Fitting a nanobody to a PilT-like protein from Methylococcaceae

A surface that mixes hydrocarbon with polar and charged groups poses a double problem. A binder has to cover the nonpolar side chains closely while compensating the polar groups for any water it displaces. The site studied here, on a PilT-like protein from Methylococcaceae, was of this kind, with leucine and valine lying among serines, amides and carboxylates on helices and their adjoining loops.

Target sequence: MTKQVVLDASAVLAYLQDETGHEKVHEVLVEGRGILSTVNAAEVVGKLLEAGLAELSVKSVMDNLELQIEPFDDKQAWETGKLRLSTREIGLSLGDRACLTLAYLKKLPVITADKHWDKLATGVKVIQLR

Starting nanobody: QVQLQESGGGLVQAGGSLRLSCAASGRTVGLHTMGWFRQAPGKEREFVAAVVMIGGKTYYADSVKGRFTISRDNAKNTVFLQMNSLKPEDTAVYYCAGRIRPPGGLRPEDFDYWGKGTQVTVSS

Predicted complex (target, then binder):
Amino acid sequence: MTKQVVLDASAVLAYLQDETGHEKVHEVLVEGRGILSTVNAAEVVGKLLEAGLAELSVKSVMDNLELQIEPFDDKQAWETGKLRLSTREIGLSLGDRACLTLAYLKKLPVITADKHWDKLATGVKVIQLR
Amino acid sequence: QVQLQESGGGLVQAGGSLRLSCAASGRTVGLHTMGWFRQAPGKEREFVAAVVMIGGKTYYADSVKGRFTISRDNAKNTVFLQMNSLKPEDTAVYYCAGRIRPPGGLRPEDFDYWGKGTQVTVSS
Repeated sequence: MTKQVVLDASAVLAYLQDETGHEKVHEVLVEGRGILSTVNAAEVVGKLLEAGLAELSVKSVMDNLELQIEPFDDKQAWETGKLRLSTREIGLSLGDRACLTLAYLKKLPVITADKHWDKLATGVKVIQLR
Repeated sequence: QVQLQESGGGLVQAGGSLRLSCAASGRTVGLHTMGWFRQAPGKEREFVAAVVMIGGKTYYADSVKGRFTISRDNAKNTVFLQMNSLKPEDTAVYYCAGRIRPPGGLRPEDFDYWGKGTQVTVSS
């Protein structure tokens, strides 16, 4: 059984936009291995609405990804808050830190399209889409 | 579940233009890719153009590049095919096609939903 993978919002959007590296995300999703924090799900939903999709269309797009959506809880909130100081110089958003926290707590790798993640020293394996 | 309805076909002289439209409707519509295929009598259905609905990335068959332009309107779940500089060999039934998930390719079997087709006839 292949290990699960956490996706950040940039990886999901790259997949939805058919951008470079989308094949790596596709492989994860068709095997049912993709995990997405509710925080990053909110980011994706917002971007799709800004792109002009009706709310029902956004719901269909999200449902069709067949991701495992993980609720953001108070344990994660604490760990995410602690990351603010150690990631300040890199400029990671709240959503980026929530994604990183989820991967850290589950001991899973993360897929991202954001090259700034290359500078992290967190102990979480980062898979770049480039 | 999802219904695709084409419009805009017809008869046109060589060198002319037509604009095809395809509206997606039905249940909750969230197609990843919409596009156009065509089939001339006695030939296999062939790819013409496609657009990724989020972000707008486009794909074209070599035979139509520079002459055809695909576009979309996400608010209306609609795609358009502007066909310029039409040639008699563009004569075919044009089919709208749609897909829920990103595919590995742009072949007919990579698409989930199909319209009934609209005739385009280009006279010399």

Residues are numbered sequentially along each chain, without an antibody numbering scheme. All structures and effects on binding were computed, and none was measured.

In the starting model, the binder's first recognition loop, CDR1, met target Leu16, Asp18, Ser57 and Ser60. CDR2 lay against target Gln17, Asp18 and a nonpolar patch formed by Leu16, Leu48, Leu53 and Val61, while CDR3 reached target Tyr15, Asn64 and Glu66. Each candidate carried one binder substitution and was compared with the running best, initially the starting nanobody.

1. Val29Pro left predicted affinity about where it was. The backbone of Val29, in CDR1, had formed a hydrogen bond to target Ser57, whereas proline only grazed that serine. Since the bond disappeared at no evident cost, it probably contributed little. The starting nanobody remained the running best.

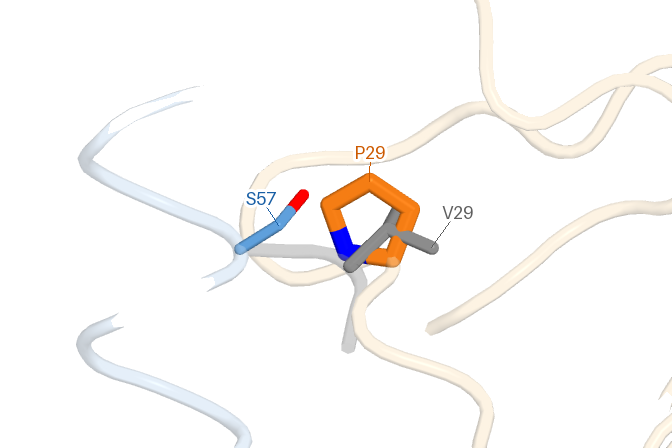
Val29Pro beside target Ser57, with the old side chain in gray, the new one in orange and the target in blue. The close-ups each come from a single predicted structure, whose polar contacts are dashed; the text counts only contacts that most of the models share.

2. Val52Phe produced a large predicted loss. In CDR2, the valine had rested against target Gln17 and Asp18, and with phenylalanine the binder could no longer be placed reliably. A space suited to a compact, branched side chain may have been too small for an aromatic ring, although the uncertain model could not establish a particular clash. Valine was retained.

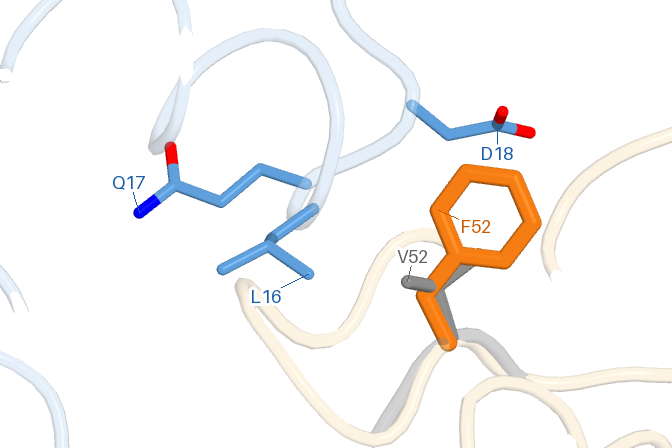
Val52Phe laid onto the earlier design's pose, with target Leu16, Gln17 and Asp18.

3. Pro102Val came out far behind in the prediction. The CDR3 proline had lain against target Tyr15, but the valine candidate had no dependable binding geometry. Proline both offers a ring that sits well on aromatic side chains and restricts the backbone. Valine, though similarly nonpolar, presumably could not replace those features, and it was discarded.

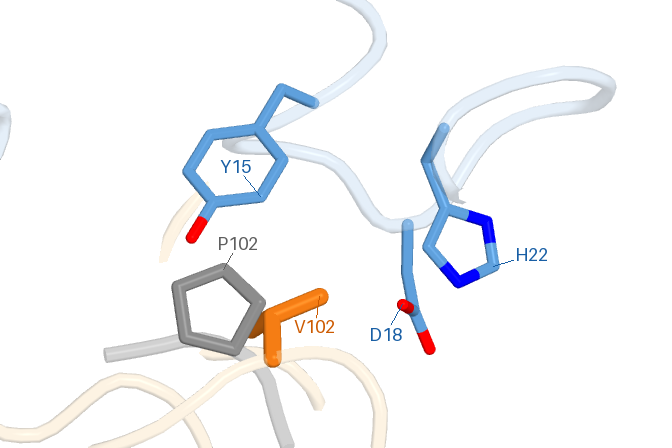
Pro102Val with target Tyr15, Asp18 and His22.

4. Val29Thr made no appreciable difference in silico. Threonine has roughly the shape of valine but carries a hydroxyl, and a side-chain hydrogen bond to target Ser57 replaced the earlier backbone one. Together with the proline result, this suggested a tolerant CDR1 position where bonding to the serine earned little. Val29 stayed.

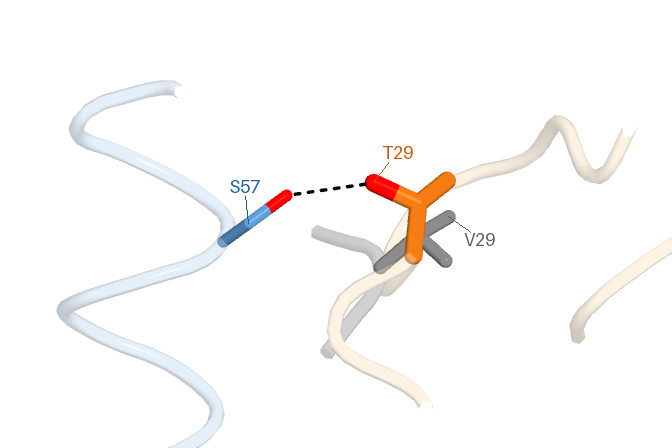
Val29Thr next to target Ser57.

5. With Gly30Lys, predicted affinity decreased. This CDR1 glycine had made only glancing contact with target Ser57, Ser60, Val61 and Asn64, and lysine left the binder's placement uncertain. None of those neighbors offered a negative charge, so one plausible cost was bringing an ammonium group into a partly nonpolar site without a partner. The running best was unchanged.

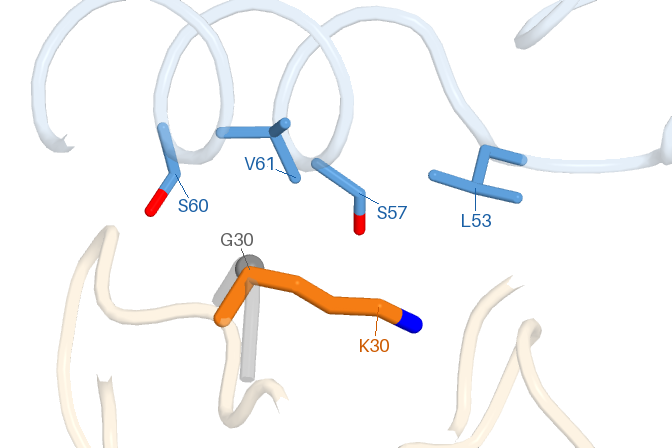
Gly30Lys with target Leu53, Ser57, Ser60 and Val61.

6. Val52Arg underperformed by a wide margin in silico. Valine's contact with target Gln17 and Asp18 gave way to a complex that could not be modelled with confidence. Arginine might in principle have paired with the aspartate, but both large replacements at this CDR2 position fared badly despite their different chemistry. Limited room was the simplest inference, and valine was kept.

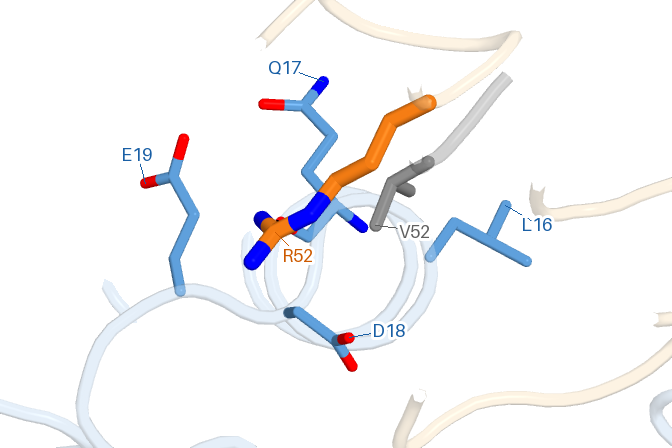
Val52Arg with target Leu16, Gln17, Asp18 and Glu19.

7. Gly30Phe produced a predicted gain. Where glycine had hardly reached the target, the phenyl ring settled against target Leu53, Ser57 and Val61. The backbone hydrogen bond from binder Val29 to target Ser57 was lost, but covering nonpolar surface apparently more than repaid it. The contrast with lysine suggested that added bulk helped here only when its chemistry matched the surface. This candidate became the running best.

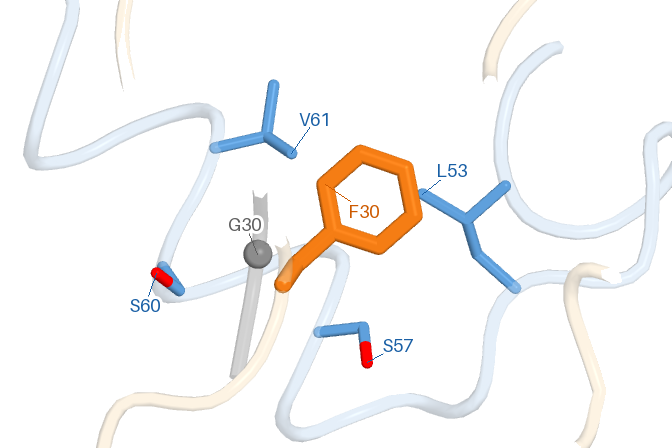
Gly30Phe with target Leu53, Ser57, Ser60 and Val61.

8. Arg99Glu came out behind in the prediction. Neither residue at this CDR3 position made persistent contact with the target, so the contacts did not explain the result. Reversing the charge may have affected the loop's conformation or its longer-range electrostatics. Arg99 was retained.

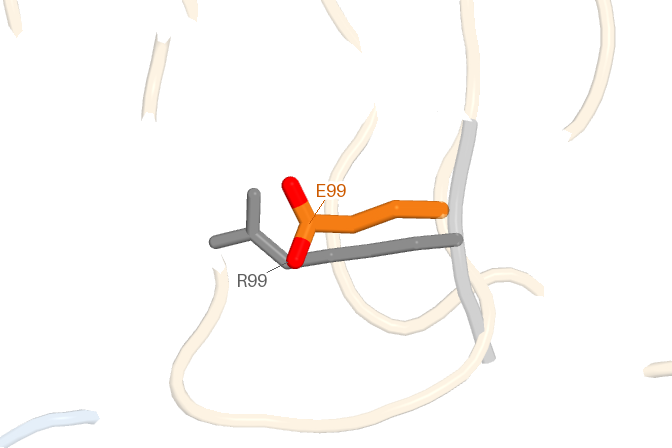
Arg99Glu, with no target residue close enough to be drawn.

9. With His32Asn, predicted affinity increased. The CDR1 histidine had leaned on target Leu16 and formed a hydrogen bond to its backbone. Asparagine preserved the bond without the packing, and a backbone hydrogen bond from binder Thr28 to target Ser60, also seen in the starting model, reappeared. The smaller side chain may have let the loop seat more comfortably. Asn32 joined Phe30 in the running best.

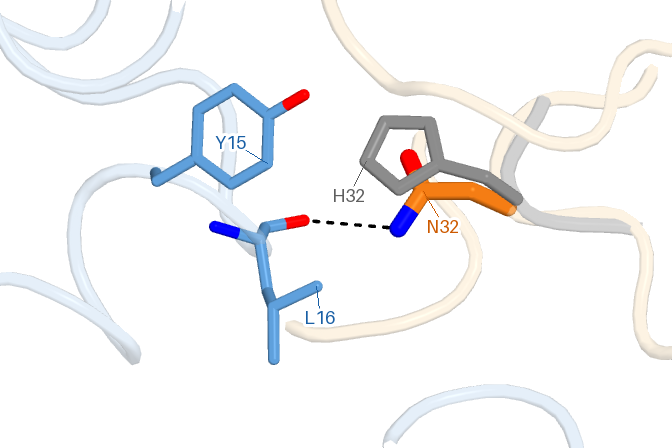
His32Asn beside target Tyr15 and Leu16.

10. Ile54Pro underperformed in silico. From CDR2, isoleucine had fitted against target Leu16, Gln17, Leu48 and Leu53, whereas proline merely skimmed these residues and Ala51. The bond between binder Thr28 and target Ser60 also disappeared. Proline's side chain curls back onto its own backbone and probably lacked the reach to cover the leucines. Isoleucine stayed.

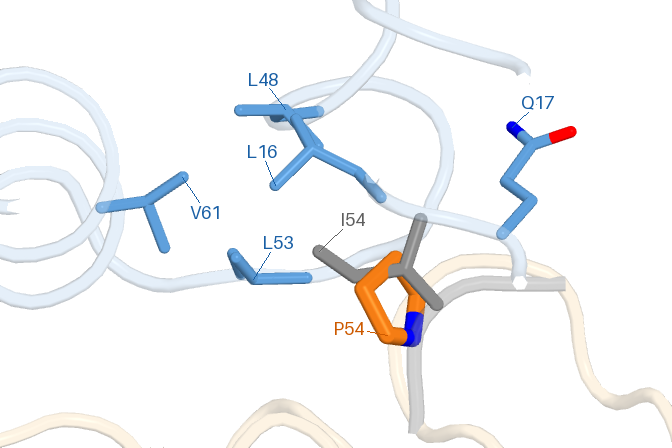
Ile54Pro with target Leu16, Gln17, Leu48, Leu53 and Val61.

11. For Ile100Tyr, the result was a predicted loss. The CDR3 isoleucine had sat closely against target Asn64, but tyrosine scarcely met it. A larger side chain therefore gave less contact, perhaps because a flat, rigid ring could not occupy the same space as a branched aliphatic group. The substitution was dropped.

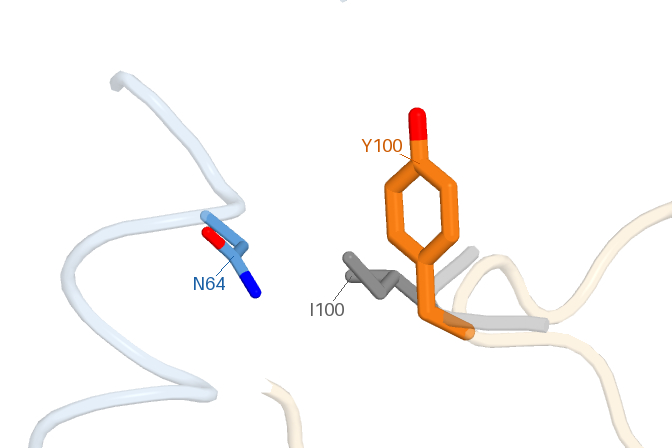
Ile100Tyr next to target Asn64.

12. Gly55Asp decreased predicted affinity sharply. Aspartate made fuller contact with target Gln17 than the CDR2 glycine had, but it placed a negative charge near target Glu19. Packing was also lost between binder Val52 and target Asp18, and between binder Pro103 and target His22. Repulsion between carboxylates was a likely cause, possibly compounded by the loss of glycine's backbone freedom. Gly55 was kept.

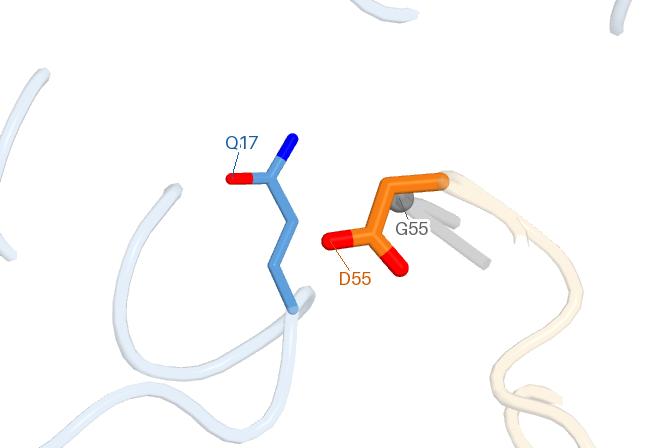
Gly55Asp beside target Gln17.

13. Pro102Phe fell far behind the running best in the prediction. Proline had nestled against target Tyr15 and Leu16, while phenylalanine lay against Asp18 instead. Hydrogen bonds vanished from binder Thr28 to target Ser60, from binder Asn32 to target Leu16, and from binder Arg101 to target Asn64. Disruption extending from CDR3 into CDR1 suggested, as the valine result had, that proline helped set the overall binding geometry. It remained in place.

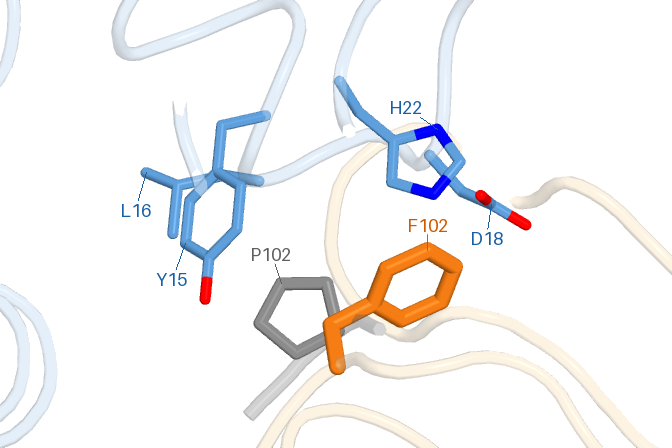
Pro102Phe with target Tyr15, Leu16, Asp18 and His22.

14. Arg101Gly outperformed the running best in silico. The CDR3 arginine had formed a salt bridge with target Glu66 and a hydrogen bond to the backbone of target Asn64, and glycine made no lasting contact at all. Elsewhere, however, binder Ile54 gained contact with target Val61, as did binder Pro102 with target Asp18. Salt bridges carry costs in desolvation and side-chain ordering, and giving this one up may have allowed a closer fit overall. Gly101 was carried forward with Phe30 and Asn32.

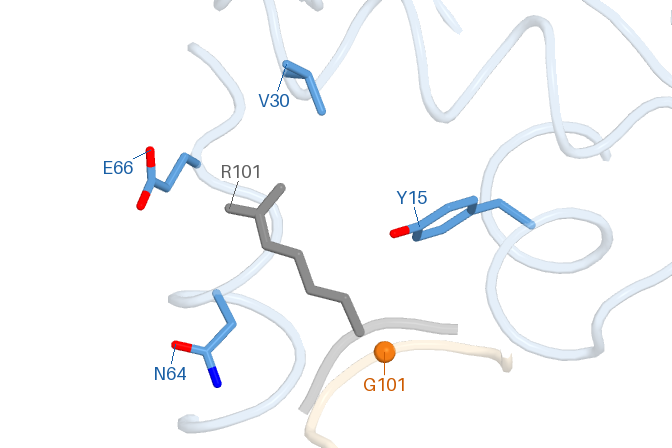
Arg101Gly with target Tyr15, Val30, Asn64 and Glu66.

15. Ile54Leu led to a predicted loss. Leucine still met target Leu16, Leu48 and Leu53 but no longer engaged Val61, and the binder's framework residue Asn74 lost its packing against target Gly52. Because the two side chains are isomers, the result pointed to shape: branching next to the backbone seemed to suit this patch better. Ile54 was retained.

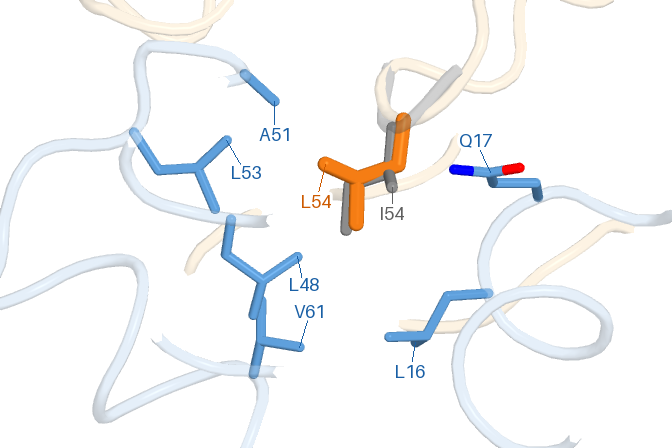
Ile54Leu with target Leu16, Gln17, Leu48, Ala51, Leu53 and Val61.

16. Phe30Trp came out behind in the prediction. Tryptophan preserved the contacts with target Leu53, Ser57 and Val61, along with the backbone hydrogen bond to target Ser60, so the local contacts offered no explanation. Farther away, binder Pro102 lost its contact with target Leu16, a hint that the larger ring may have shifted the binder. Phenylalanine stayed.

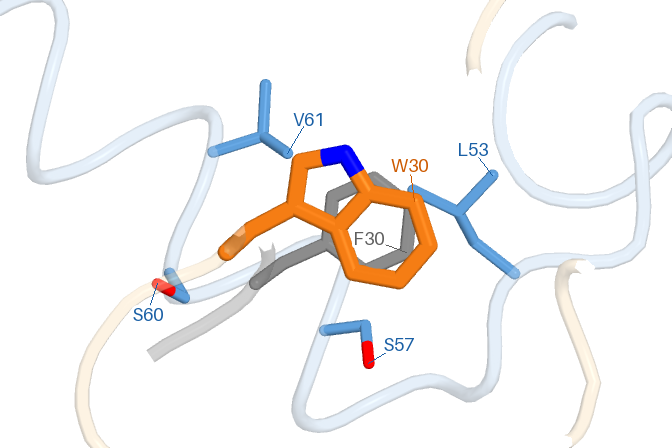
Phe30Trp with target Leu53, Ser57, Ser60 and Val61.

17. With Phe30Ser, predicted affinity decreased steeply. Serine gave up the ring's packing and the backbone bond to target Ser60, and only brushed target Ser57, Ser60 and Val61. Contact also lapsed between binder Ile54 and target Val61, and between binder Pro102 and target Asp18. Binder Val29 recovered its backbone bond to target Ser57, which was apparently poor compensation for uncovering the nonpolar patch. The substitution was not kept.

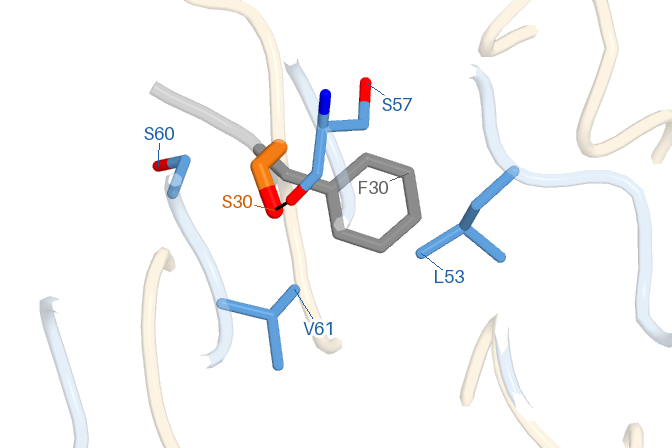
Phe30Ser with target Leu53, Ser57, Ser60 and Val61.

The best design overall was candidate 14, Gly30Phe + His32Asn + Arg101Gly. It came out far ahead of the starting nanobody in the prediction, and its interface was modelled with confidence.

Final nanobody: QVQLQESGGGLVQAGGSLRLSCAASGRTVFLNTMGWFRQAPGKEREFVAAVVMIGGKTYYADSVKGRFTISRDNAKNTVFLQMNSLKPEDTAVYYCAGRIGPPGGLRPEDFDYWGKGTQVTVSS

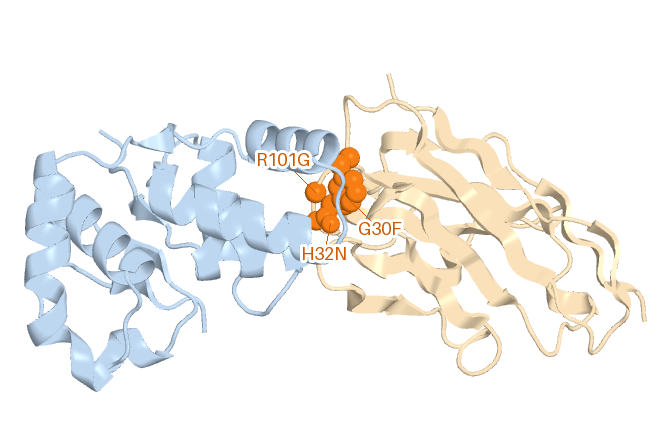
The whole final complex, with the target in pale blue, the binder in pale orange and the side chains that differ from the start as orange spheres.

Taken together, the predictions favored closely fitted nonpolar side chains at binder positions 30, 54 and 102. Phenylalanine at 30 covered target Leu53 and Val61, isoleucine at 54 spanned those residues plus Leu16 and Leu48, and proline at 102 rested on target Tyr15, Leu16 and Asp18. Branched aliphatic residues were also preferred at binder positions 52 and 100, with valine against target Gln17 and isoleucine against target Asn64.

Around this core, the predictions favored a compact hydrogen-bonding residue, asparagine, at binder position 32, and glycine at 55 and 101. Binder Lys57 and Tyr59 bonded to target Asp18, and framework Asn74 and Ala75 bonded to the backbone of target Ala51 and Gly52, although no substitution tested their importance. Binder position 29 tolerated both alternatives tried.

The changes to avoid in the binder, as modelled, were bulk at 52, tyrosine at 100, a small, charged or oversized residue at 30, a carboxylate at 55 or 99, and the replacements tried for Ile54 and Pro102. On this target, a precise fit to the nonpolar surface appeared to count for more than a hydrogen bond to its Ser57 or a salt bridge to its Glu66.